# Fitting a nanobody to a DUF4180 helical surface

This site on a DUF4180 domain-containing protein from Eubacteriales poses a mixed chemical problem. A binder must cover leucine, methionine and tyrosine side chains on helices while accommodating nearby acids and polar loops. All structures and outcomes here are computed predictions, with no experiment behind them.

Target: MKHKILESKDKTKVVRIEDESIVISDEQSFLDLFMTIAYETGENKFIISKDNLTEEFFHLSNKIAGNILQKLINYKMKLAIIGDFSNHESNALNAFIYECNQGNDIFFVESEIEALNRLSNS

Starting nanobody: QVQLVESGGGLVQPGGSLRLSCAASGFTFSDSFMIWVRQAPGKGPEWIAYIDPDDDTVRDDSTKGRFTISRDNAKNTLYLQMTSLKPEDTALYYCARRDLKTGKFDYRGPGTQVTVSS

A model of the two together, with the target as the first chain:
Amino acid sequence: MKHKILESKDKTKVVRIEDESIVISDEQSFLDLFMTIAYETGENKFIISKDNLTEEFFHLSNKIAGNILQKLINYKMKLAIIGDFSNHESNALNAFIYECNQGNDIFFVESEIEALNRLSNS
Amino acid sequence: QVQLVESGGGLVQPGGSLRLSCAASGFTFSDSFMIWVRQAPGKGPEWIAYIDPDDDTVRDDSTKGRFTISRDNAKNTLYLQMTSLKPEDTALYYCARRDLKTGKFDYRGPGTQVTVSS
């Protein structure tokens, strides 16, 4: 799996996944990816692109995003998703993103620099 | 000091079964998250199964339910029951511990070789 290790000023290591073939569509595909890369790198903080997520992730009624958030919390993993989240059609999705960004487990951000900053403080 | 030592590997024919063991010492085994991972020659590691302190398990779908993780806290031993073995299951099999405080895998064993060949 194509990835690189980023390091913040405070020496926090974060894994940036750069593999466009990776598709996260449900809780199982999430576990398959992140358990493998966590074991391989020894790290627990990750960055992916919004493009690695299927549209199903963003349909909150199917509970995919909520289930993944619960696994992040349970397994003490942190995730930042890089993409354009500034204008969404759903008020529920916008509220979910806002609440996640106020927490410490999953972040929806617009740049790798912002992702690294948020994960180093989490 | 933490130690993990796998055993139970060997040569087996396709369709056969093996039970791998991972003997653990130097930590409170019953409170730990444990994983089985395999690595075939020239490939990256592939997780197989994960067990938490409450004996809840998660397994990778690639084994199609042929592999079962379990543990015996009285013996400080983690197990992997493998059935219906195939040549593509040939790999070095590792157990690993996950530190609950950091969320990182911090210790792993040297592995036990499983070879599936006719």
């Amino acid at each position: 799996m194509k990835h690189k290790i980023l390091e913040s000023k405070d020496k926090t290591k974060v894994v940036r996944i750069e593999d466009e073939s990776i598709v996260i569509s449900d809780e199982q595909s999430f576990l398959d990816l992140f358990m493998t890369i966590a074991y391989e790198t020894g790290e627990n903080k990750f960055i992916i692109s919004k493009d690695n997520l299927t549209e199903e992730f963003f349909h909150l009624s199917n509970k995919i995003a909520g289930n993944i958030l619960q696994k992040l919390i349970n397994y003490k993993m942190k995730l930042a998703i890089i993409g354009d989240f500034s204008n969404h059609e759903s008020n529920a999705l916008n509220a979910f993103i806002y609440e996640c960004n106020q927490g410490n487990d999953i972040f929806f951000v617009e740049s790798e620099i912002e992702a690294l900053n948020r994960l180093s403080n989490s | 000091q933490v130690q993990l030592v796998e055993s139970g590997g060997g040569l087996v024919q396709p369709g056969g079964s093996l039970r791998l063991s991972c003997a653990a010492s130097g930590f409170t085994f019953s409170d730990s998250f444990m994983i089985w991972v395999r690595q075939a020659p020239g490939k990256g590691p592939e997780w197989i199964a994960y067990i938490d302190p409450d004996d809840d398990t998660v397994r990778d779908d690639s084994t199609k339910g042929r592999f079962t993780i379990s543990r015996d806290n009285a013996k400080n031993t983690l197990y992997l029951q493998m059935t219906s073995l195939k040549p593509e299951d040939t790999a070095l099999y590792y157990c690993a511990r996950r530190d609950l405080k950091t969320g990182k895998f911090d210790y792993r064993g040297p592995g036990t070789q499983v070879t599936v060949s006719s």

Each candidate is made from, and compared with, the best design so far, called the template. Edits are always in the binder, and target residues are labelled as such.

## CDR3 around target Y75

The first candidate is R98→L/L100→F/F105→L. R98 lies against target Y75 and hydrogen-bonds to its backbone, L100 grazes target K76, and F105 covers target M35, A38 and Y39. The prediction is that the trio weakens binding. No reliable pose emerges. Losing the hydrogen bond or the F105 ring could each be responsible.

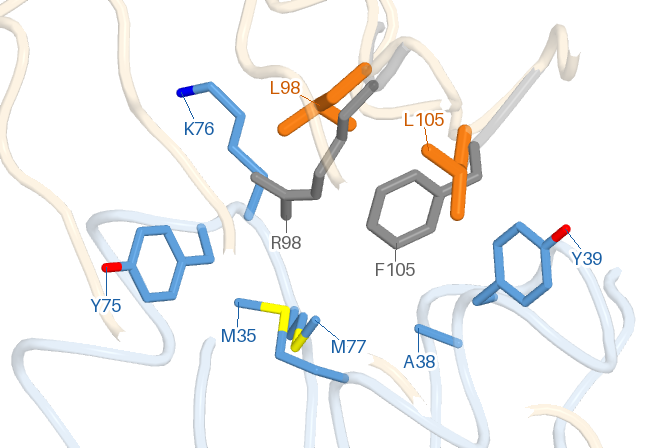
F105→L and R98→L are overlaid on the template pose, old side chains gray and new ones orange, with target M35, A38, Y39 and Y75 in blue. The close-ups each come from a single predicted structure, whose polar contacts are dashed; the text follows the consensus of the predictions, so the two can differ.

G103→I replaces a glycine that skims target N44, Y75 and K76. Modelling places it about level with the template, so glycine stays. Isoleucine rests against target N44, and contacts gained and lost elsewhere may cancel out.

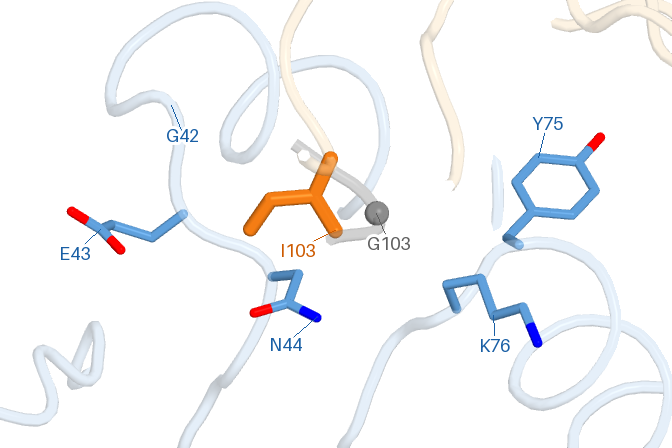
G103→I is shown beside target N44, Y75 and K76.

A96→V/R98→D/L100→Y changes the residues facing target Y39, Y75 and K76, respectively. Predicted affinity falls below the template's. The model cannot settle on a pose, and the three effects cannot be separated here.

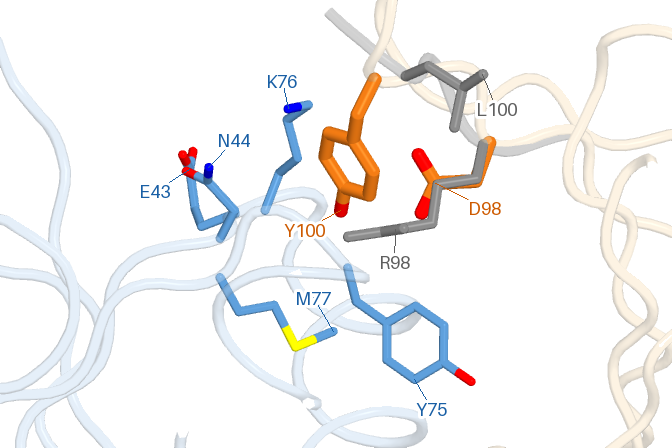
R98→D and L100→Y are overlaid on the template pose near target Y75 and K76.

R98→D alone replaces the hydrogen-bond donor to the backbone of target Y75. Modelled engagement wanes, again without a dependable pose. Aspartate is short and negative, so it probably cannot stand in for a long donor reaching toward a backbone carbonyl.

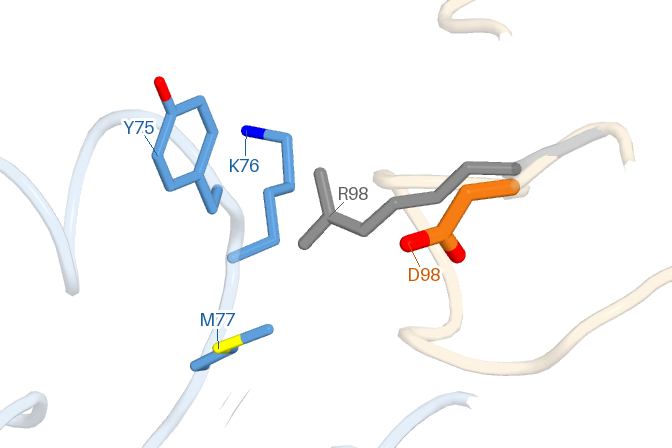
R98→D is overlaid on the template pose near target Y75, K76 and M77.

## CDR2 over target M35

In Y50→M/L100→N, the outgoing tyrosine sits against target M35 and Y75, while the leucine only brushes target K76. The pair is expected to strengthen binding and enters the template. M50 and N100 keep the same partners, so the contacts do not explain the gain. Flexible methionine may fit this greasy patch better, but neither edit is tested alone.

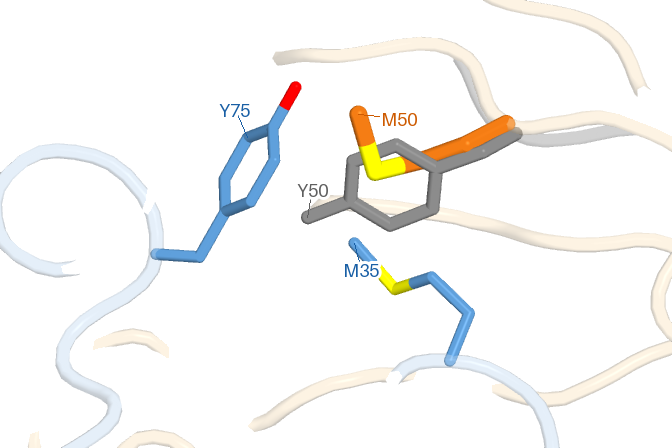
Y50→M is shown with target M35 and Y75.

## CDR3 along the target loops

K104→Q replaces a lysine that runs along target G42, E43 and N44 and forms a salt bridge with that glutamate. The calculation ranks it below the template. No trustworthy pose results, plausibly because glutamine keeps polarity but gives up the charge.

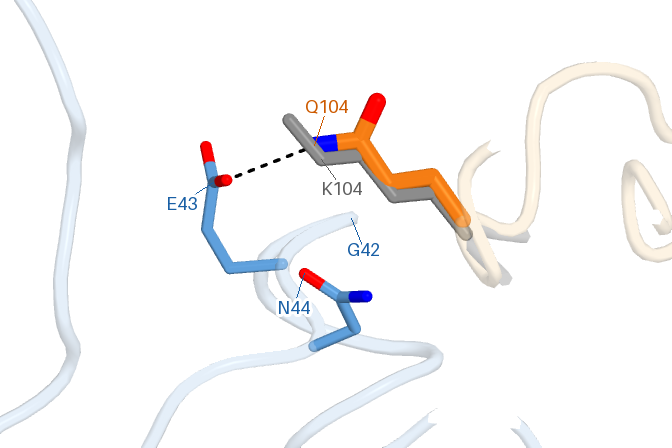
K104→Q is shown with target G42, E43 and N44.

K104→H swaps the same salt-bridging lysine for a ring. Computed affinity drops sharply, and the pose is unresolved. Histidine is shorter and mostly neutral, so both substitutions suggest that target E43 favors a positive charge with reach.

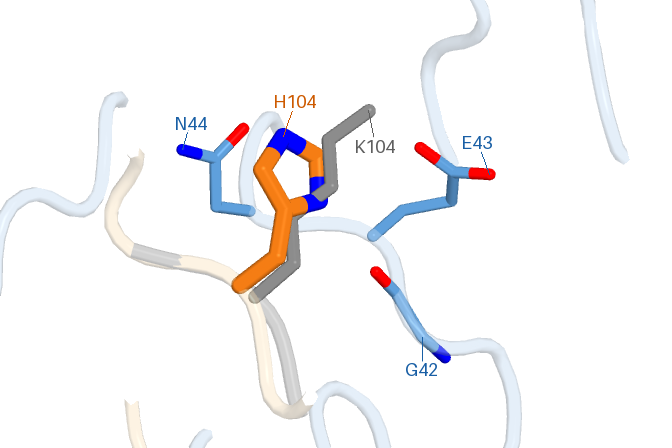
K104→H is shown with target G42, E43 and N44.

R98→K changes the arginine at target Y75 to another cation. Predicted engagement intensifies, and K98 is carried forward. Lysine keeps both the packing and the backbone hydrogen bond. Binder V58 now reaches target Y75 too, although some contacts lapse, including that of F105 with target M35. A long donor seems to matter, and the slimmer one may fit more easily.

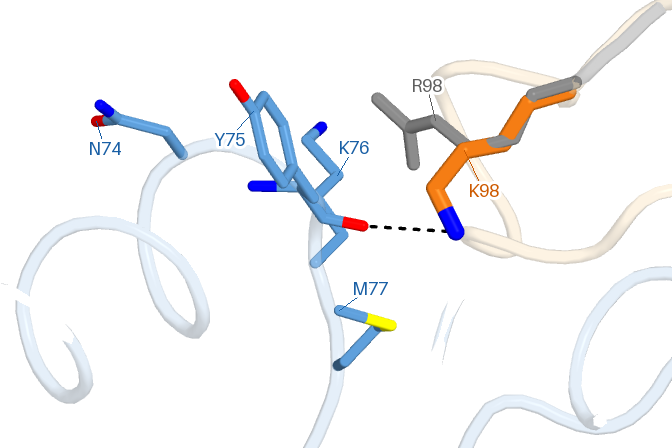
R98→K is shown with target N74, Y75 and K76.

G103→E puts an acid where glycine lightly touches target N44 and K76. The model suggests much weaker binding. E103 makes a backbone hydrogen bond with target N44 and leans on target K76. However, T102 loses its own backbone bond to target N44, and K98 stops packing against target Y75. The loop may pay more to rearrange than it gains.

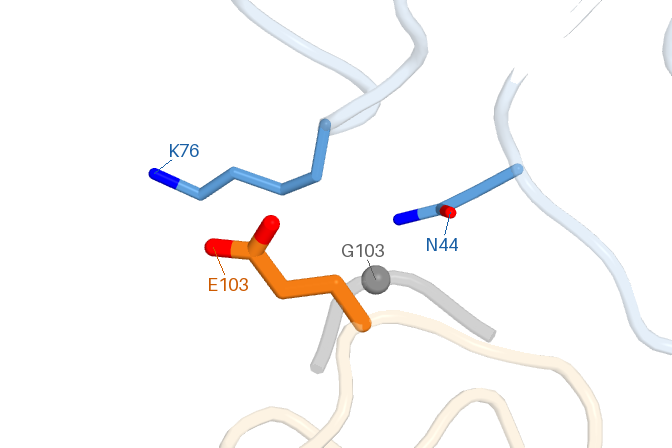
G103→E is shown with target N44 and K76.

## CDR1, CDR2 and the interface rim

F33→G removes a CDR1 ring that rests on target Y75. Modelling places it above the template, and G33 is kept. Glycine makes no lasting target contact, and V58 also leaves target Y75. The contacts offer no explanation, though relief of crowding is possible.

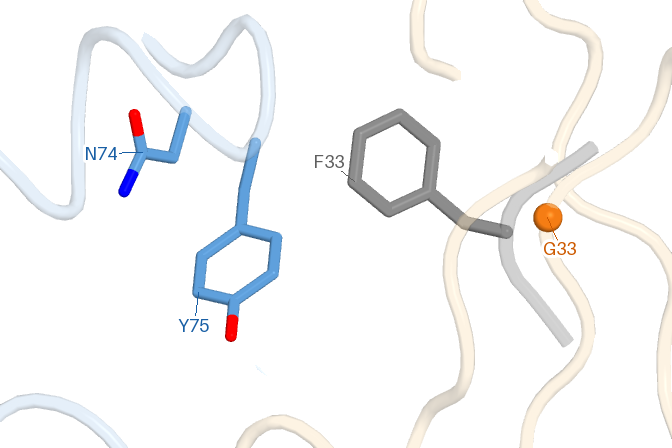
F33→G is shown with target N74 and Y75.

I35→G/K98→V/K104→R changes a CDR1 isoleucine with no stable target contact, plus the lysines bonded to target Y75 and E43. Predicted affinity is greatly diminished, with no credible pose. Valine cannot supply the K98 side-chain hydrogen bond, and glycine may leave a cavity in the binder. The effect of arginine alone at 104 remains unknown.

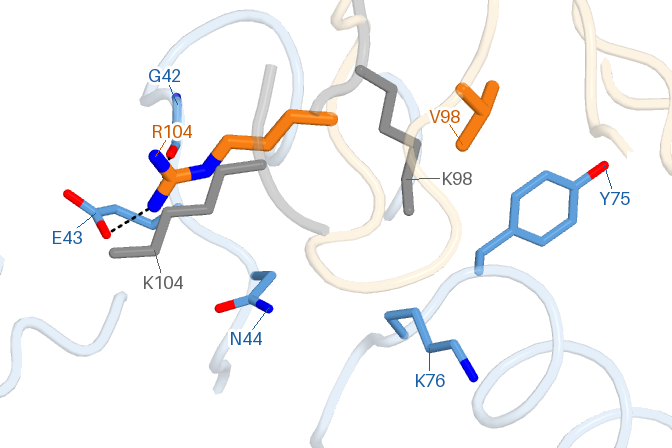
K104→R and K98→V are shown with target E43, N44 and Y75.

R59→P/K101→L alters a CDR2 arginine with no persistent target contact and a CDR3 lysine that grazes target K76. Computed engagement weakens. P59 only skims target Q28 and L101 target K76, while binder D60 gains a hydrogen bond to target Q28. These contacts do not account for the decline, but proline might strain the backbone.

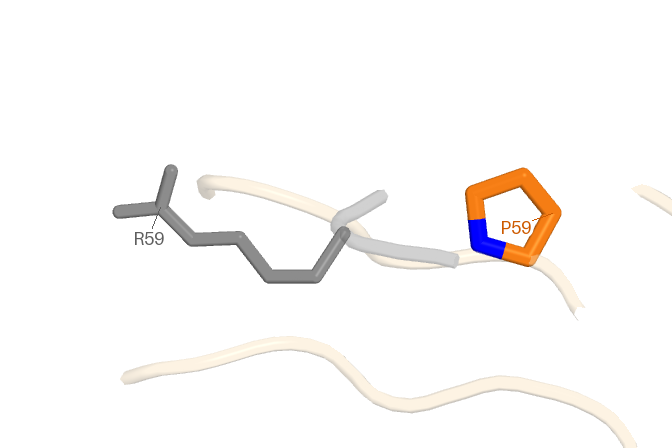
R59→P is shown with the old binder overlaid on the new pose.

## The CDR3 tip

N100→P/K101→D/G103→E replaces an asparagine hydrogen-bonded to target K76, along with a lysine and a glycine that brush the same residue. The expectation is stronger binding, and all three edits join the template. P100 and D101 hold no steady contact with the target. E103 again bonds through the backbone with target N44 and lies against target K76, but this time T102 keeps its bond.

Glutamate alone at 103 fares much worse in the earlier template, so context matters. Proline may preshape the loop, and added negative charge may suit target K76. The intervening F33→G could also contribute.

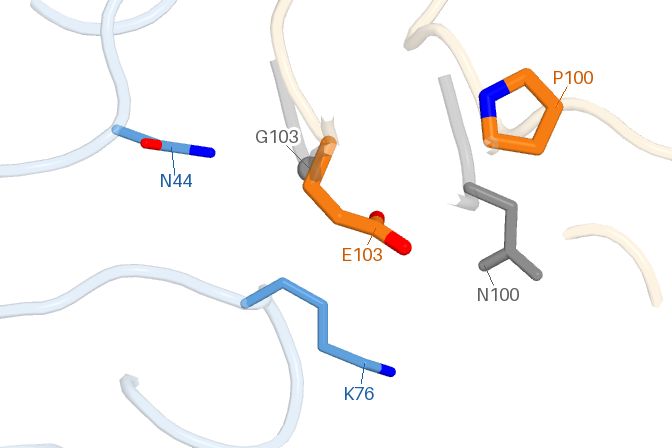
G103→E and N100→P are shown with target N44 and K76.

M50→F/E103→T changes the methionine on target M35 and Y75 and the glutamate at target N44 and K76. The prediction puts it far below the template. Both new residues keep those partners, and T103 even adds a hydrogen bond to target N44, but binder W47 loses its backbone bond with target T36. A rigid ring at 50 or the lost charge near target K76 could be the cost.

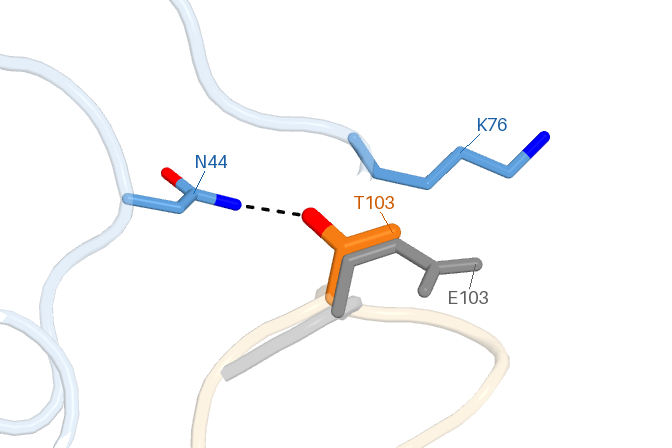
E103→T is shown with target N44 and K76.

## Around target Y39 and the neighboring loop

A96→D replaces a methyl group tucked against target Y39. Modelled affinity falls steeply, and no clear pose is found. The likely problem is burying a carboxylate, which gives up its water for little in return.

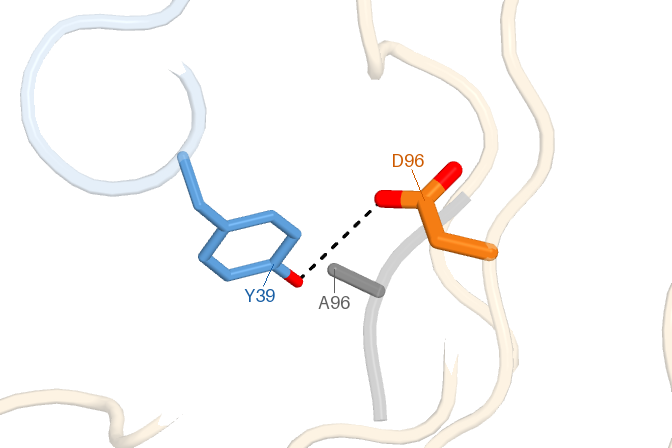
A96→D is shown with target Y39.

I35→L/A96→V changes that alanine and a binder isoleucine that now just reaches target M35. Engagement is predicted to wane. Both new side chains press on target Y39, while W47 loses its backbone bond with target T36. Extra bulk may nudge the binder out of position.

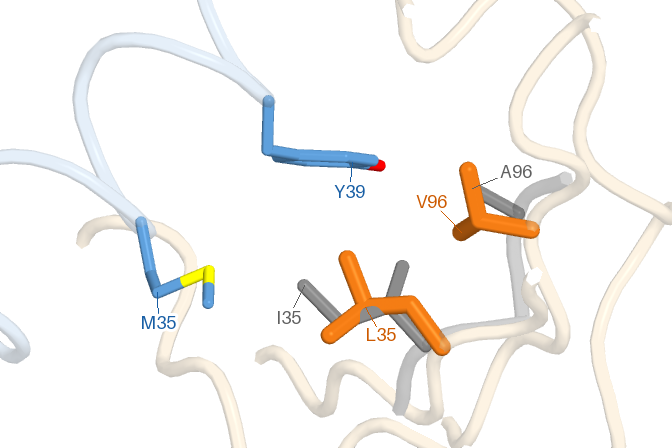
I35→L and A96→V are shown with target M35 and Y39.

F29→L/E103→R alters a CDR1 residue with no regular target contact and reverses the charge beside target K76. Binding is expected to be far weaker. The pose is uncertain. Repulsion from target K76 is a reasonable inference, although F29→L could also disturb the CDR1 fold.

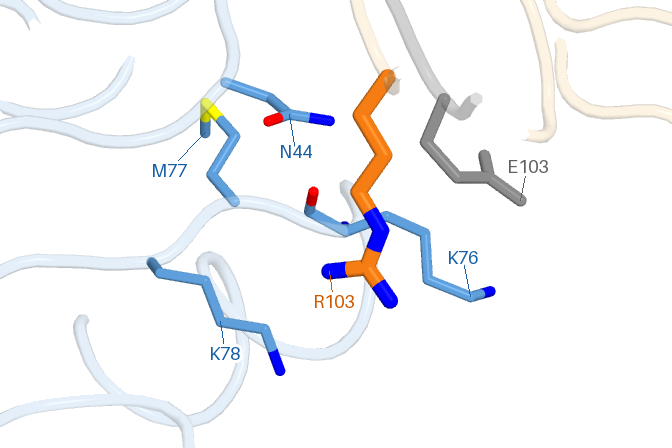
E103→R is overlaid on the template pose near target N44, K76 and K78.

## The whole interface

The best design of the series carries F33→G/Y50→M/R98→K/L100→P/K101→D/G103→E. It ranks far above the start in the predictions, with a confidently modelled interface.

Its sequence: QVQLVESGGGLVQPGGSLRLSCAASGFTFSDSGMIWVRQAPGKGPEWIAMIDPDDDTVRDDSTKGRFTISRDNAKNTLYLQMTSLKPEDTALYYCARKDPDTEKFDYRGPGTQVTVSS

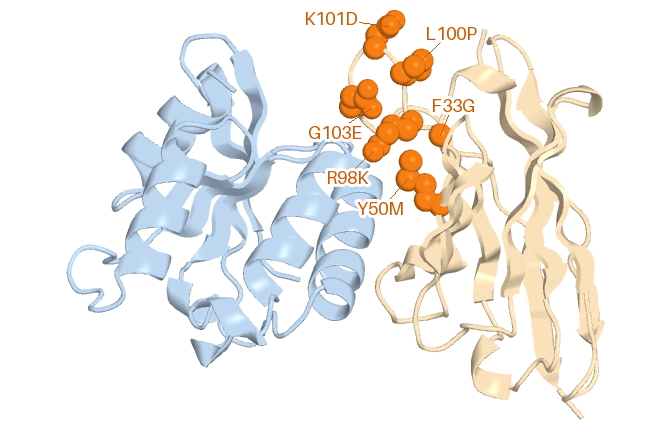
The whole complex shows the target in pale blue and the binder in pale orange, with side chains that differ from the start as orange spheres.

The predictions favor a largely hydrophobic center over the helices. Binder V37, P45, A96, F105 and R108 surround target Y39, with small alanine preferred at 96. W47, which is never varied, covers target L31 and M35 and hydrogen-bonds to target D32. Methionine at 50 spans target M35 and Y75, while position 33 does better without its ring.

At the polar edge, they favor lysine at 98 for the backbone of target Y75 and lysine at 104 for target E43. Positions 102 and 103 hold target N44 through backbone hydrogen bonds. Glutamate at 103 is favored only in the design that also has G33, P100 and D101.

They argue against acids at 96 or 98, neutral replacements at 104, and extra bulk near target Y39. They also discourage adding a contact at the expense of the backbone bonds with target T36 or N44.